# A minibinder against an anti-sigma factor antagonist

The target was an anti-sigma factor antagonist from Chloroflexota, or possibly one domain of it: MELQTKQLNPQAVLIRINGRFDAAVVEQVKRVWIEDETIHFVVADLSETTFIDSIGLATLVSGLKSTRQRGGELILLKPTEPVKVILELTRMNMVFKMAATLDEVEALTKAS

The starting binder was a minibinder of 91 residues: PSYEEKAKELQEEVRELGKEYGIPPSVTSALLNAIDGIAKDLDDGNIDSDDAIIEAARLAEELLSKYVDENGIELLLDIFHALFIFFLYLN

Predicted complex (target, then binder):
Amino acid sequence: MELQTKQLNPQAVLIRINGRFDAAVVEQVKRVWIEDETIHFVVADLSETTFIDSIGLATLVSGLKSTRQRGGELILLKPTEPVKVILELTRMNMVFKMAATLDEVEALTKAS
Amino acid sequence: PSYEEKAKELQEEVRELGKEYGIPPSVTSALLNAIDGIAKDLDDGNIDSDDAIIEAARLAEELLSKYVDENGIELLLDIFHALFIFFLYLN
């Protein structure tokens, strides 16, 4: 499992989670917005995410809350089918904003 | 109102889910106590809302995973939904 980050603009960071999104990576993921208050937008790139559990999902909800409190958003980019199923079963698919392409994400995370 | 007071609505929803799925009252009580504990920690400034969401999920999974039967995953998913919605919109 690997985590990669990329600054998209001064207020937006993309986080790519390769493999399992579970308790093992929670602290690394949440550090992105907790340790830097200038981050108003988080893009969770789930295109290589093979599994997410309740702790991973809770981490995404936490990030969504934090980014919205700062006037931004947390966006799910290209969730895999297993991840979509978990979102649907928890009914959180209706809560998160989703994007199919990086271009959509860049439009949604413009600096303010 | 305090986070403890706001959490009462969540606790009622959890109590109803426990009845619906027929889990032992002791398991439901443990989960209600965990929610109350997290709400008290929020009120006292001992955790922030980011950590509260994650901790609630950890405690729910720990408590329910030991007692989940053939209805297992459905109860757990309903509890996560209730927790996530509550904490997401908690001010």

The site on the target was largely helical. Its middle offered nonpolar side chains, including L57, A58, V61, L64 and M92. Around them lay the hydroxyl groups of S54, S62, S66 and T90 and the positive charges of K30, K65 and R91. The binder met this surface mainly through its third and fourth helices.

All complexes described here were computed models, and the binding outcomes were predicted from them rather than measured. Each design made one substitution in the parent sequence, meaning the best sequence up to that point, and was compared with it.

## Beside target S54

The first design changed E to D at position 61, in helix 3, where the glutamate had formed a hydrogen bond with target S54. With this substitution, predicted affinity stayed about where it was, and the parent sequence was kept. The shorter aspartate only grazed S54, suggesting that the bond had contributed little.

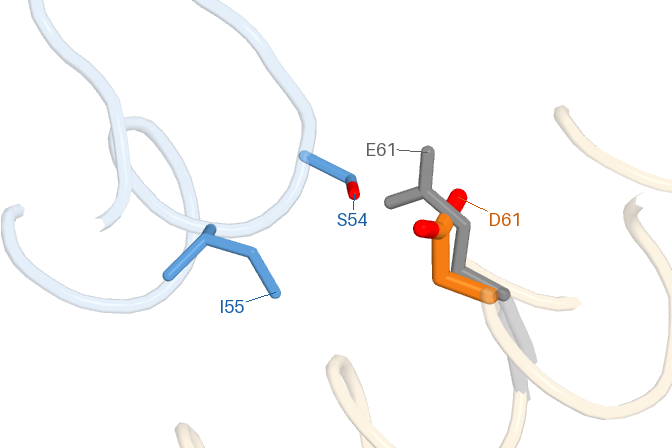
E to D at position 61 near target S54 and I55, with the old side chain in gray, the new one in orange and target residues in blue. In every panel, a dashed line is a polar contact in that particular model; the text counts only contacts that most of the models share.

Next came F to V at position 80, in helix 4, where the ring had rested against target S54. Per the model, this probably did not alter affinity, and F80 stayed. Valine still reached S54, so the contact did not seem to require an aromatic ring.

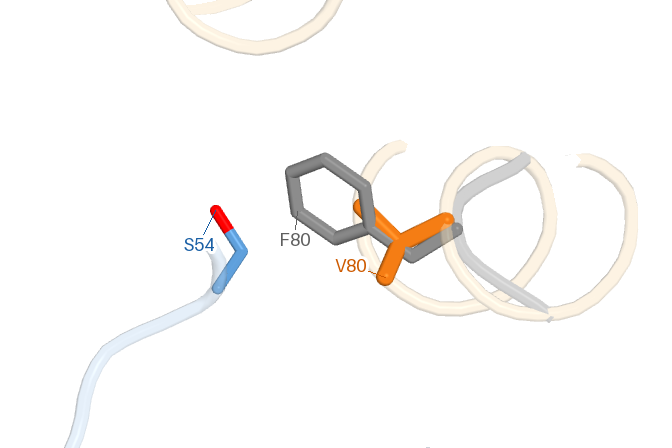
F to V at position 80, beside target S54.

## Helix 4 against target L89 to M92

The substitution H to W at position 81 replaced a histidine that had hydrogen-bonded to the backbone of target T90 and lain against R91. Predicted affinity turned out far lower, and the design was dropped. The binder could no longer be placed on the target with confidence. The bulky indole may have been too large for the space.

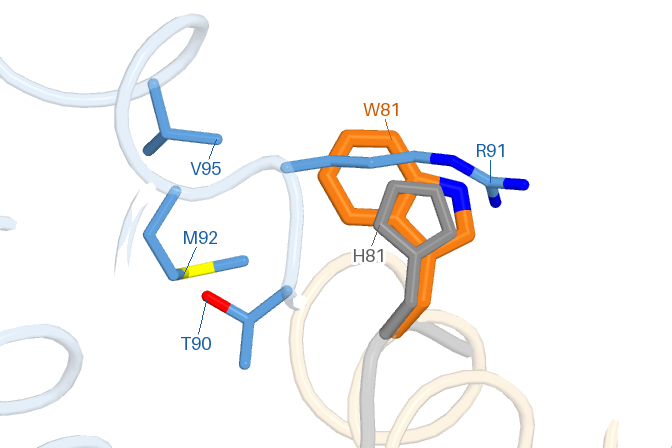
H to W at position 81, with target T90, R91, M92 and V95.

Another design put H to Y at position 81, at the same contact with target T90 and R91. Modeling suggested that the binder lost affinity, so histidine remained. Tyrosine lay against target R91 and M92 but made no bond to the T90 backbone. Both results suggested that a larger ring could not match the fit and hydrogen-bonding geometry of histidine.

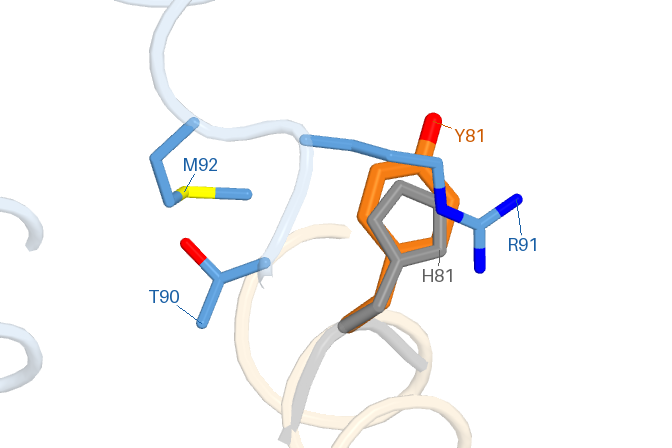
H to Y at position 81, with target T90, R91 and M92.

One helical turn away, L to H at position 77 replaced a leucine that had touched target L89. With histidine there, predicted affinity rose, and this design became the parent sequence. H77 contacted both L89 and T90 of the target, and its flat, partly polar ring plausibly suited that mixed surface. Elsewhere, binder I54 gained contact with target S62, while binder D50 lost its side-chain hydrogen bond to that serine.

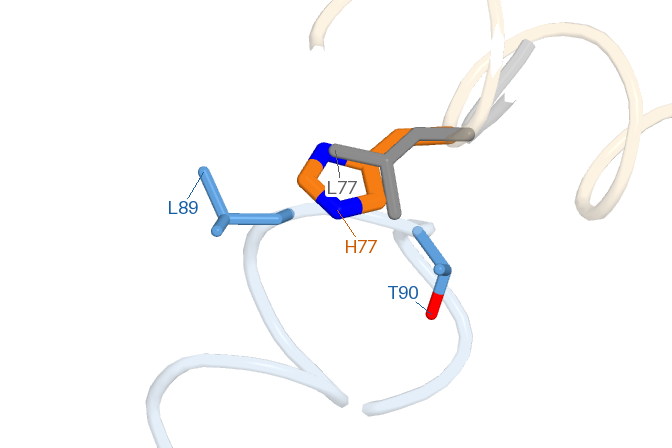
L to H at position 77, beside target L89 and T90.

## Along the target helix bearing V61 and S62

In helix 3, I to L at position 53 altered a residue nestled against target A58, V61, S62 and K65. Per the model, this probably lowered affinity, and it was not kept. Leucine held on to A58, V61 and S62 but lost K65, as did binder S49, and the hydrogen bonds of binder D50 rearranged. Moving the side chain's branch point may have unsettled this end of the helix.

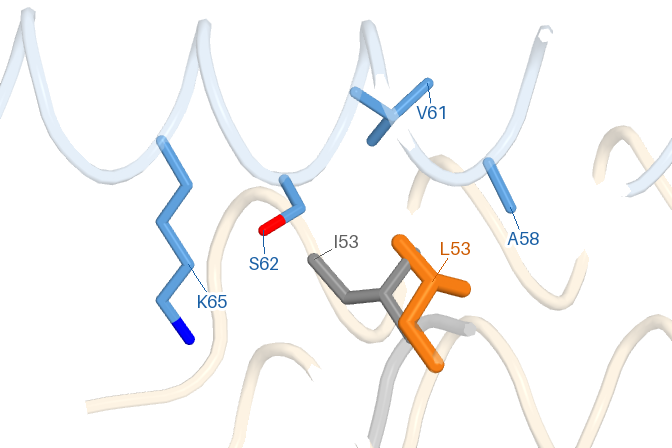
I to L at position 53, with target A58, V61, S62 and K65.

The substitution F to G at position 84 removed a ring that had sat among target L57, A58, V61 and M92. Computed affinity turned out far lower, and F84 was retained. Glycine made only a glancing contact with V61. It presumably left the nonpolar patch uncovered, and its flexibility may also have weakened helix 4.

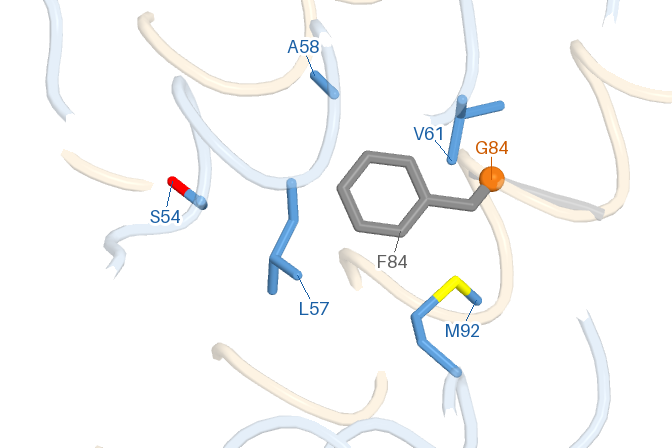
F to G at position 84, with target S54, L57, A58, V61 and M92.

The next design reversed a charge, D to K at position 50. The aspartate had touched target I34 and made hydrogen bonds to S66 and, through backbone, to S62. Modeling suggested that the binder lost a great deal of affinity, and the design was set aside. No reliable binding arrangement emerged. A long, positive side chain may have been poorly suited to a region flanked by target K30 and K65.

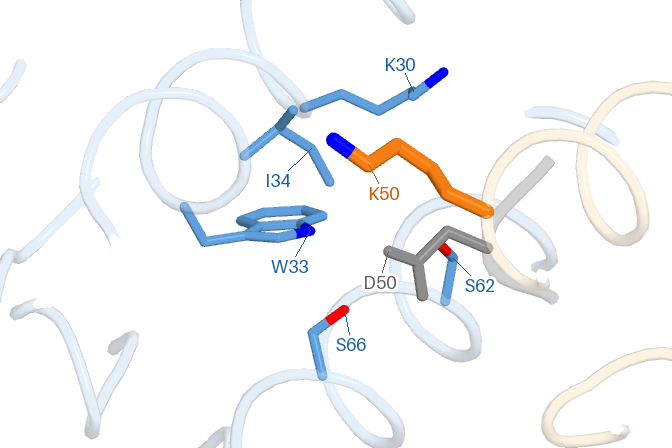
D to K at position 50, overlaid on the parent's pose, with target K30, W33, I34, S62 and S66.

With D to N at position 50, the residue facing target I34, S62 and S66 became a neutral amide. Predicted affinity stayed roughly level, and the parent sequence kept aspartate. Asparagine preserved both serine bonds, traded I34 for target K65 and added a hydrogen bond to target Q69. A negative charge therefore seemed dispensable here.

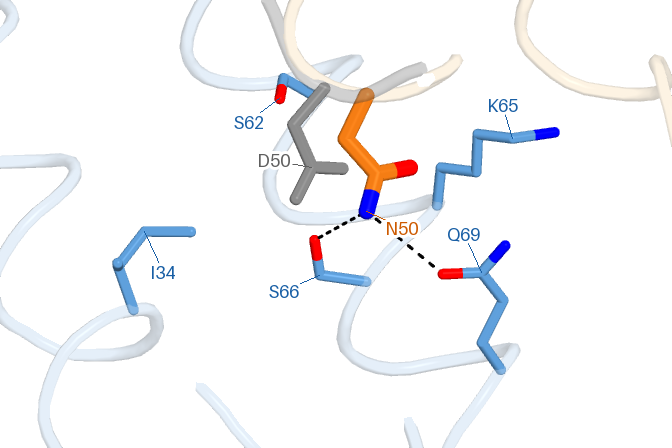
D to N at position 50, with target I34, S62, K65, S66 and Q69.

Back in helix 4, F to L at position 84 exchanged the ring over target L57, A58, V61 and M92 for an aliphatic side chain. Per the model, this probably reduced affinity, so phenylalanine stayed. Leucine reached the same target residues, but likely filled the space between them less completely. Having the same neighbors did not guarantee an equally good fit.

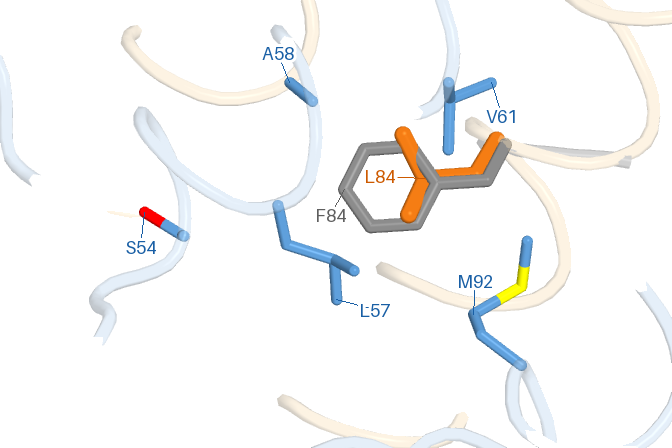
F to L at position 84, with target S54, L57, A58, V61 and M92.

The same ring, on the same nonpolar patch, was replaced in the design carrying F to Q at position 84. Predicted affinity turned out much lower, and the substitution was discarded. The model gave no trustworthy placement of the binder. Burying a polar amide among hydrocarbon groups probably cost it its bonds to water without supplying new partners.

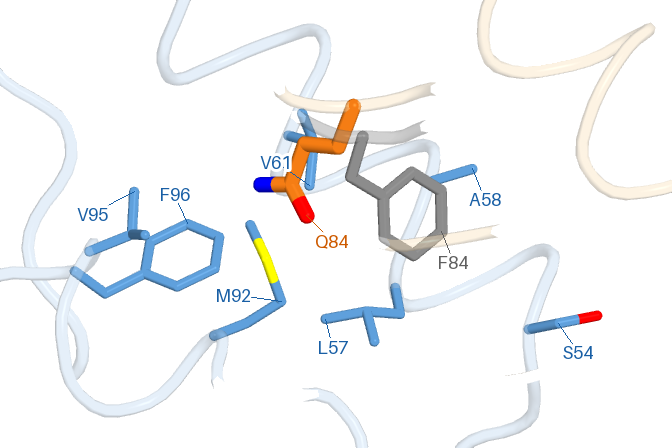
F to Q at position 84, overlaid on the parent's pose, with target residues including L57, A58, V61 and M92.

Near the end of helix 4, Y to Q at position 89 changed a residue that had only brushed target K65 and R68. Modeling suggested that the binder lost affinity, and tyrosine was kept. Glutamine still brushed K65, but that lysine lost its contact with binder I53 and its hydrogen bond to the backbone of binder L88. The tyrosine's own contacts did not explain the result, so its role may have been indirect.

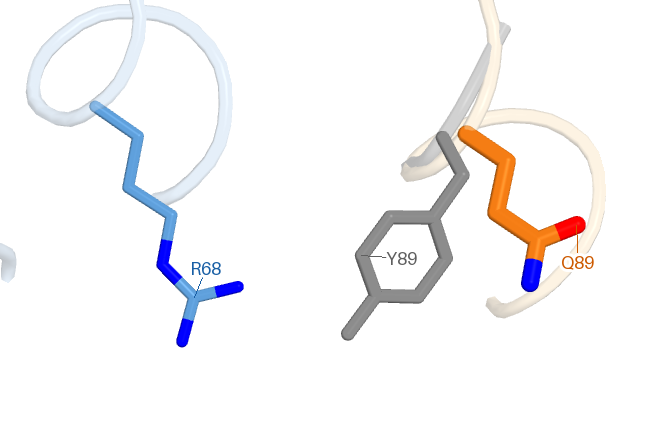
Y to Q at position 89, near target R68.

The substitution D to Q at position 50 again replaced the aspartate beside target I34, S62 and S66. With glutamine, predicted affinity fell sharply, and the parent sequence stood. There was no dependable model of the complex to inspect. Since asparagine had been tolerated while glutamine and lysine were not, length seemed to matter more than charge.

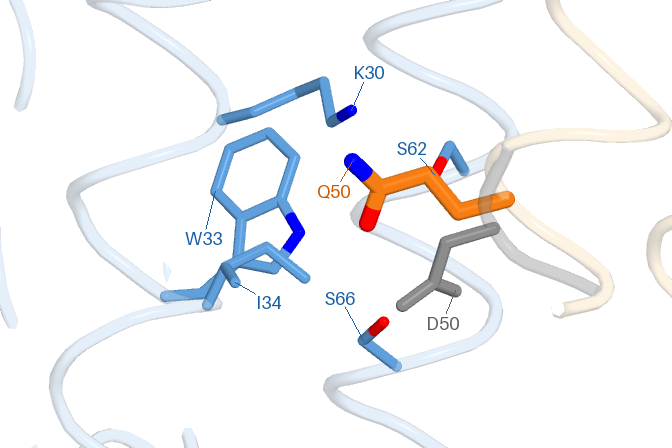
D to Q at position 50, overlaid on the parent's pose, with target K30, W33, I34, S62 and S66.

## The middle of helix 4

The next design made the substitution F to L at position 80, where the ring had leaned on target S54. Per the model, this probably boosted affinity, and the design became the parent sequence, now carrying H77 and L80. Leucine touched both S54 and T90 of the target. It may have fitted between them better than the rigid phenylalanine or the shorter valine, although valine had been tried before H77 was present. The predicted gain came even though binder E61 lost its bond to S54 and sat near the like charge of target D53. Binder D50 also exchanged its backbone bond to target S62 for a side-chain one.

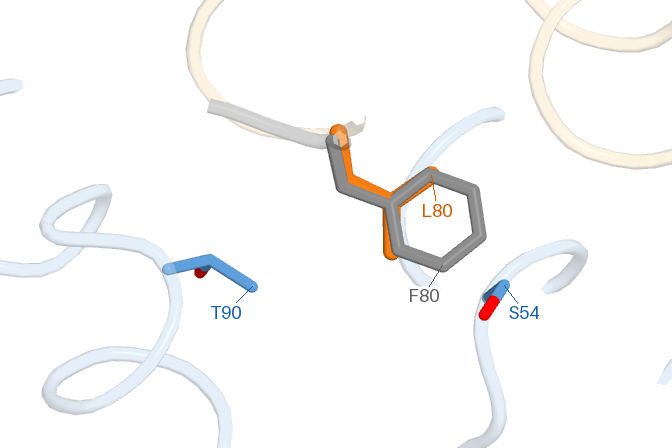
F to L at position 80, with target S54 and T90.

The substitution L to I at position 83 involved a residue with no consistent target contact. Computed affinity turned out essentially unchanged, and leucine stayed. Isoleucine likewise made no lasting contact. The backbone bond from binder L88 to target K65 disappeared here too, which suggested that its loss alone had not caused the result at position 89.

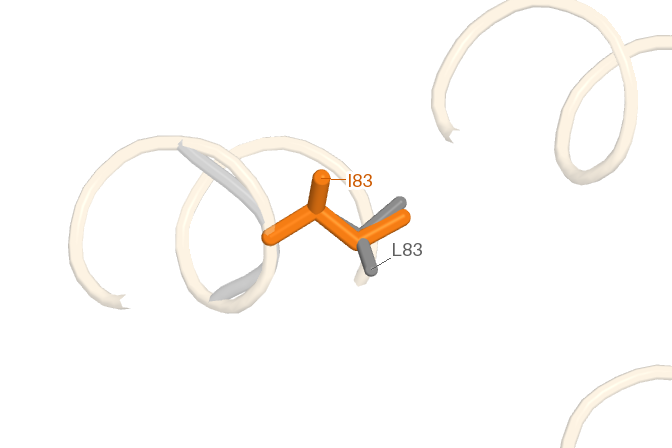
L to I at position 83, with no target residue near enough to be drawn.

## Around target V61 and K65

The substitution I to L at position 53 was then made in the newer parent sequence, where isoleucine still met target A58, V61, S62 and K65. Modeling suggested that the binder roughly retained its affinity, and the change was not adopted. Leucine again lost K65, but this time binder A57 and E61 gained contacts with target S54, which may have compensated. The same substitution thus fared differently in two backgrounds.

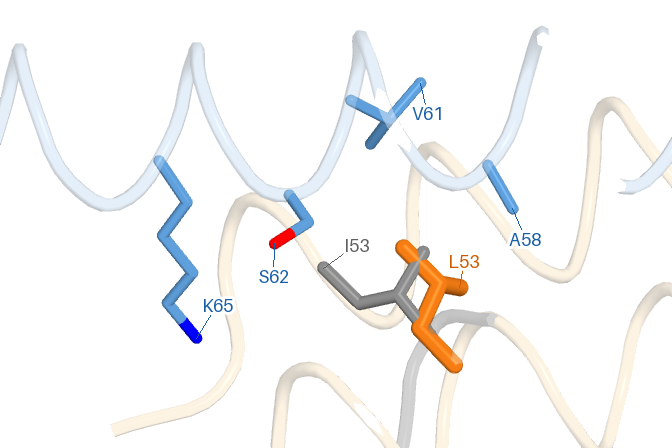
I to L at position 53, shown among target A58, V61, S62 and K65.

Another design introduced L to E at position 88. The leucine had lain against target V61, L64 and K65, with a backbone hydrogen bond to K65. With glutamate, predicted affinity fell steeply, and leucine was retained. The model settled on no convincing complex. Any attraction to the lysine was probably outweighed by the cost of placing a charge against V61 and L64.

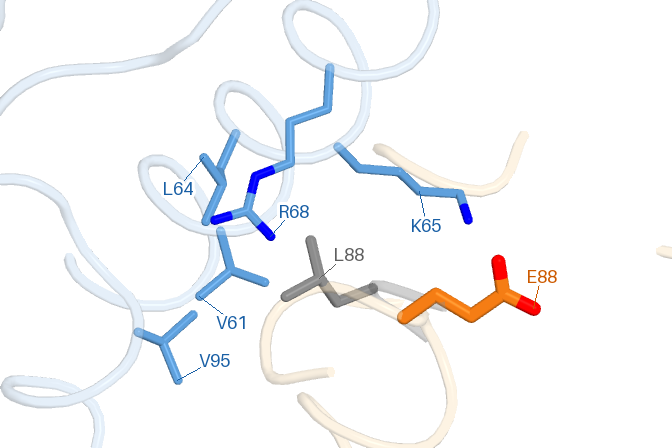
L to E at position 88, overlaid on the parent's pose, with target V61, L64, K65, R68 and V95.

The substitution I to A at position 53 shortened the side chain that had spanned target A58, V61, S62 and K65. Per the model, this probably lowered affinity greatly, and the design was dropped. The binder's position on the target became uncertain. A lone methyl group presumably could not cover the surface that isoleucine covered and leucine mostly did.

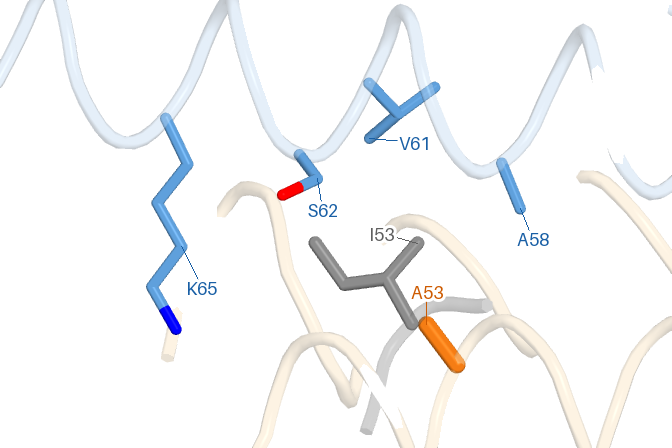
I to A at position 53, overlaid on the parent's pose, with target A58, V61, S62 and K65.

## The edge near target D53

The substitution E to Q at position 61 neutralized the glutamate that lay near the negatively charged target D53. Predicted affinity turned out about the same, and the parent sequence was kept. Glutamine removed the pairing of like charges, rested against target S54 and hydrogen-bonded to both its backbone and side chain. These contacts brought no clear benefit, perhaps because water competed for the same groups.

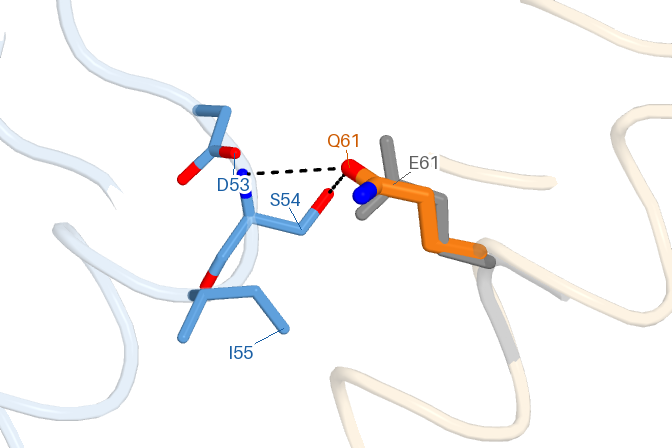
E to Q at position 61, with target D53, S54 and I55.

## The interface as a whole

The best design overall carried L to H at position 77 and F to L at position 80: PSYEEKAKELQEEVRELGKEYGIPPSVTSALLNAIDGIAKDLDDGNIDSDDAIIEAARLAEELLSKYVDENGIELLHDILHALFIFFLYLN

It was predicted to bind far better than the starting binder, and its interface was modeled with confidence. Each substitution had helped when introduced, and each added a contact with target T90 while keeping the old residue's partner.

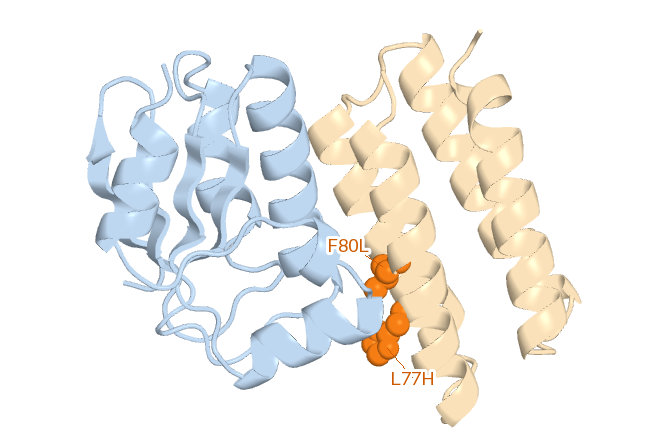
The whole final complex, with the target in pale blue, the binder in pale orange and the side chains that differ from the start as orange spheres.

The predictions favored a binder that covered the target's nonpolar middle, around V61, with substantial hydrophobic side chains. Binder F84, I53 and L88 carried this part of the interface. Position 84 did best with its aromatic ring, while position 53 accepted leucine in only one of two backgrounds.

Around that core, the predictions favored closely sized side chains. Binder position 50 suited a short hydrogen-bonding residue, aspartate or asparagine, facing target S62 and S66. Near target T90, the preferred binder residues were histidine at 81, bonded to the target backbone, histidine at 77 and leucine at 80. Tyrosine was preferred to glutamine at 89 for unclear reasons, whereas positions 61 and 83 tolerated the conservative changes tried. Salt bridges from binder D51 to target K30 and from binder D78 to target R91 persisted, but their importance was not tested.

The choices to avoid, according to the models, were very small residues at binder positions 53 and 84, polar or charged residues at 84 and 88, longer side chains at 50 and larger rings at 81.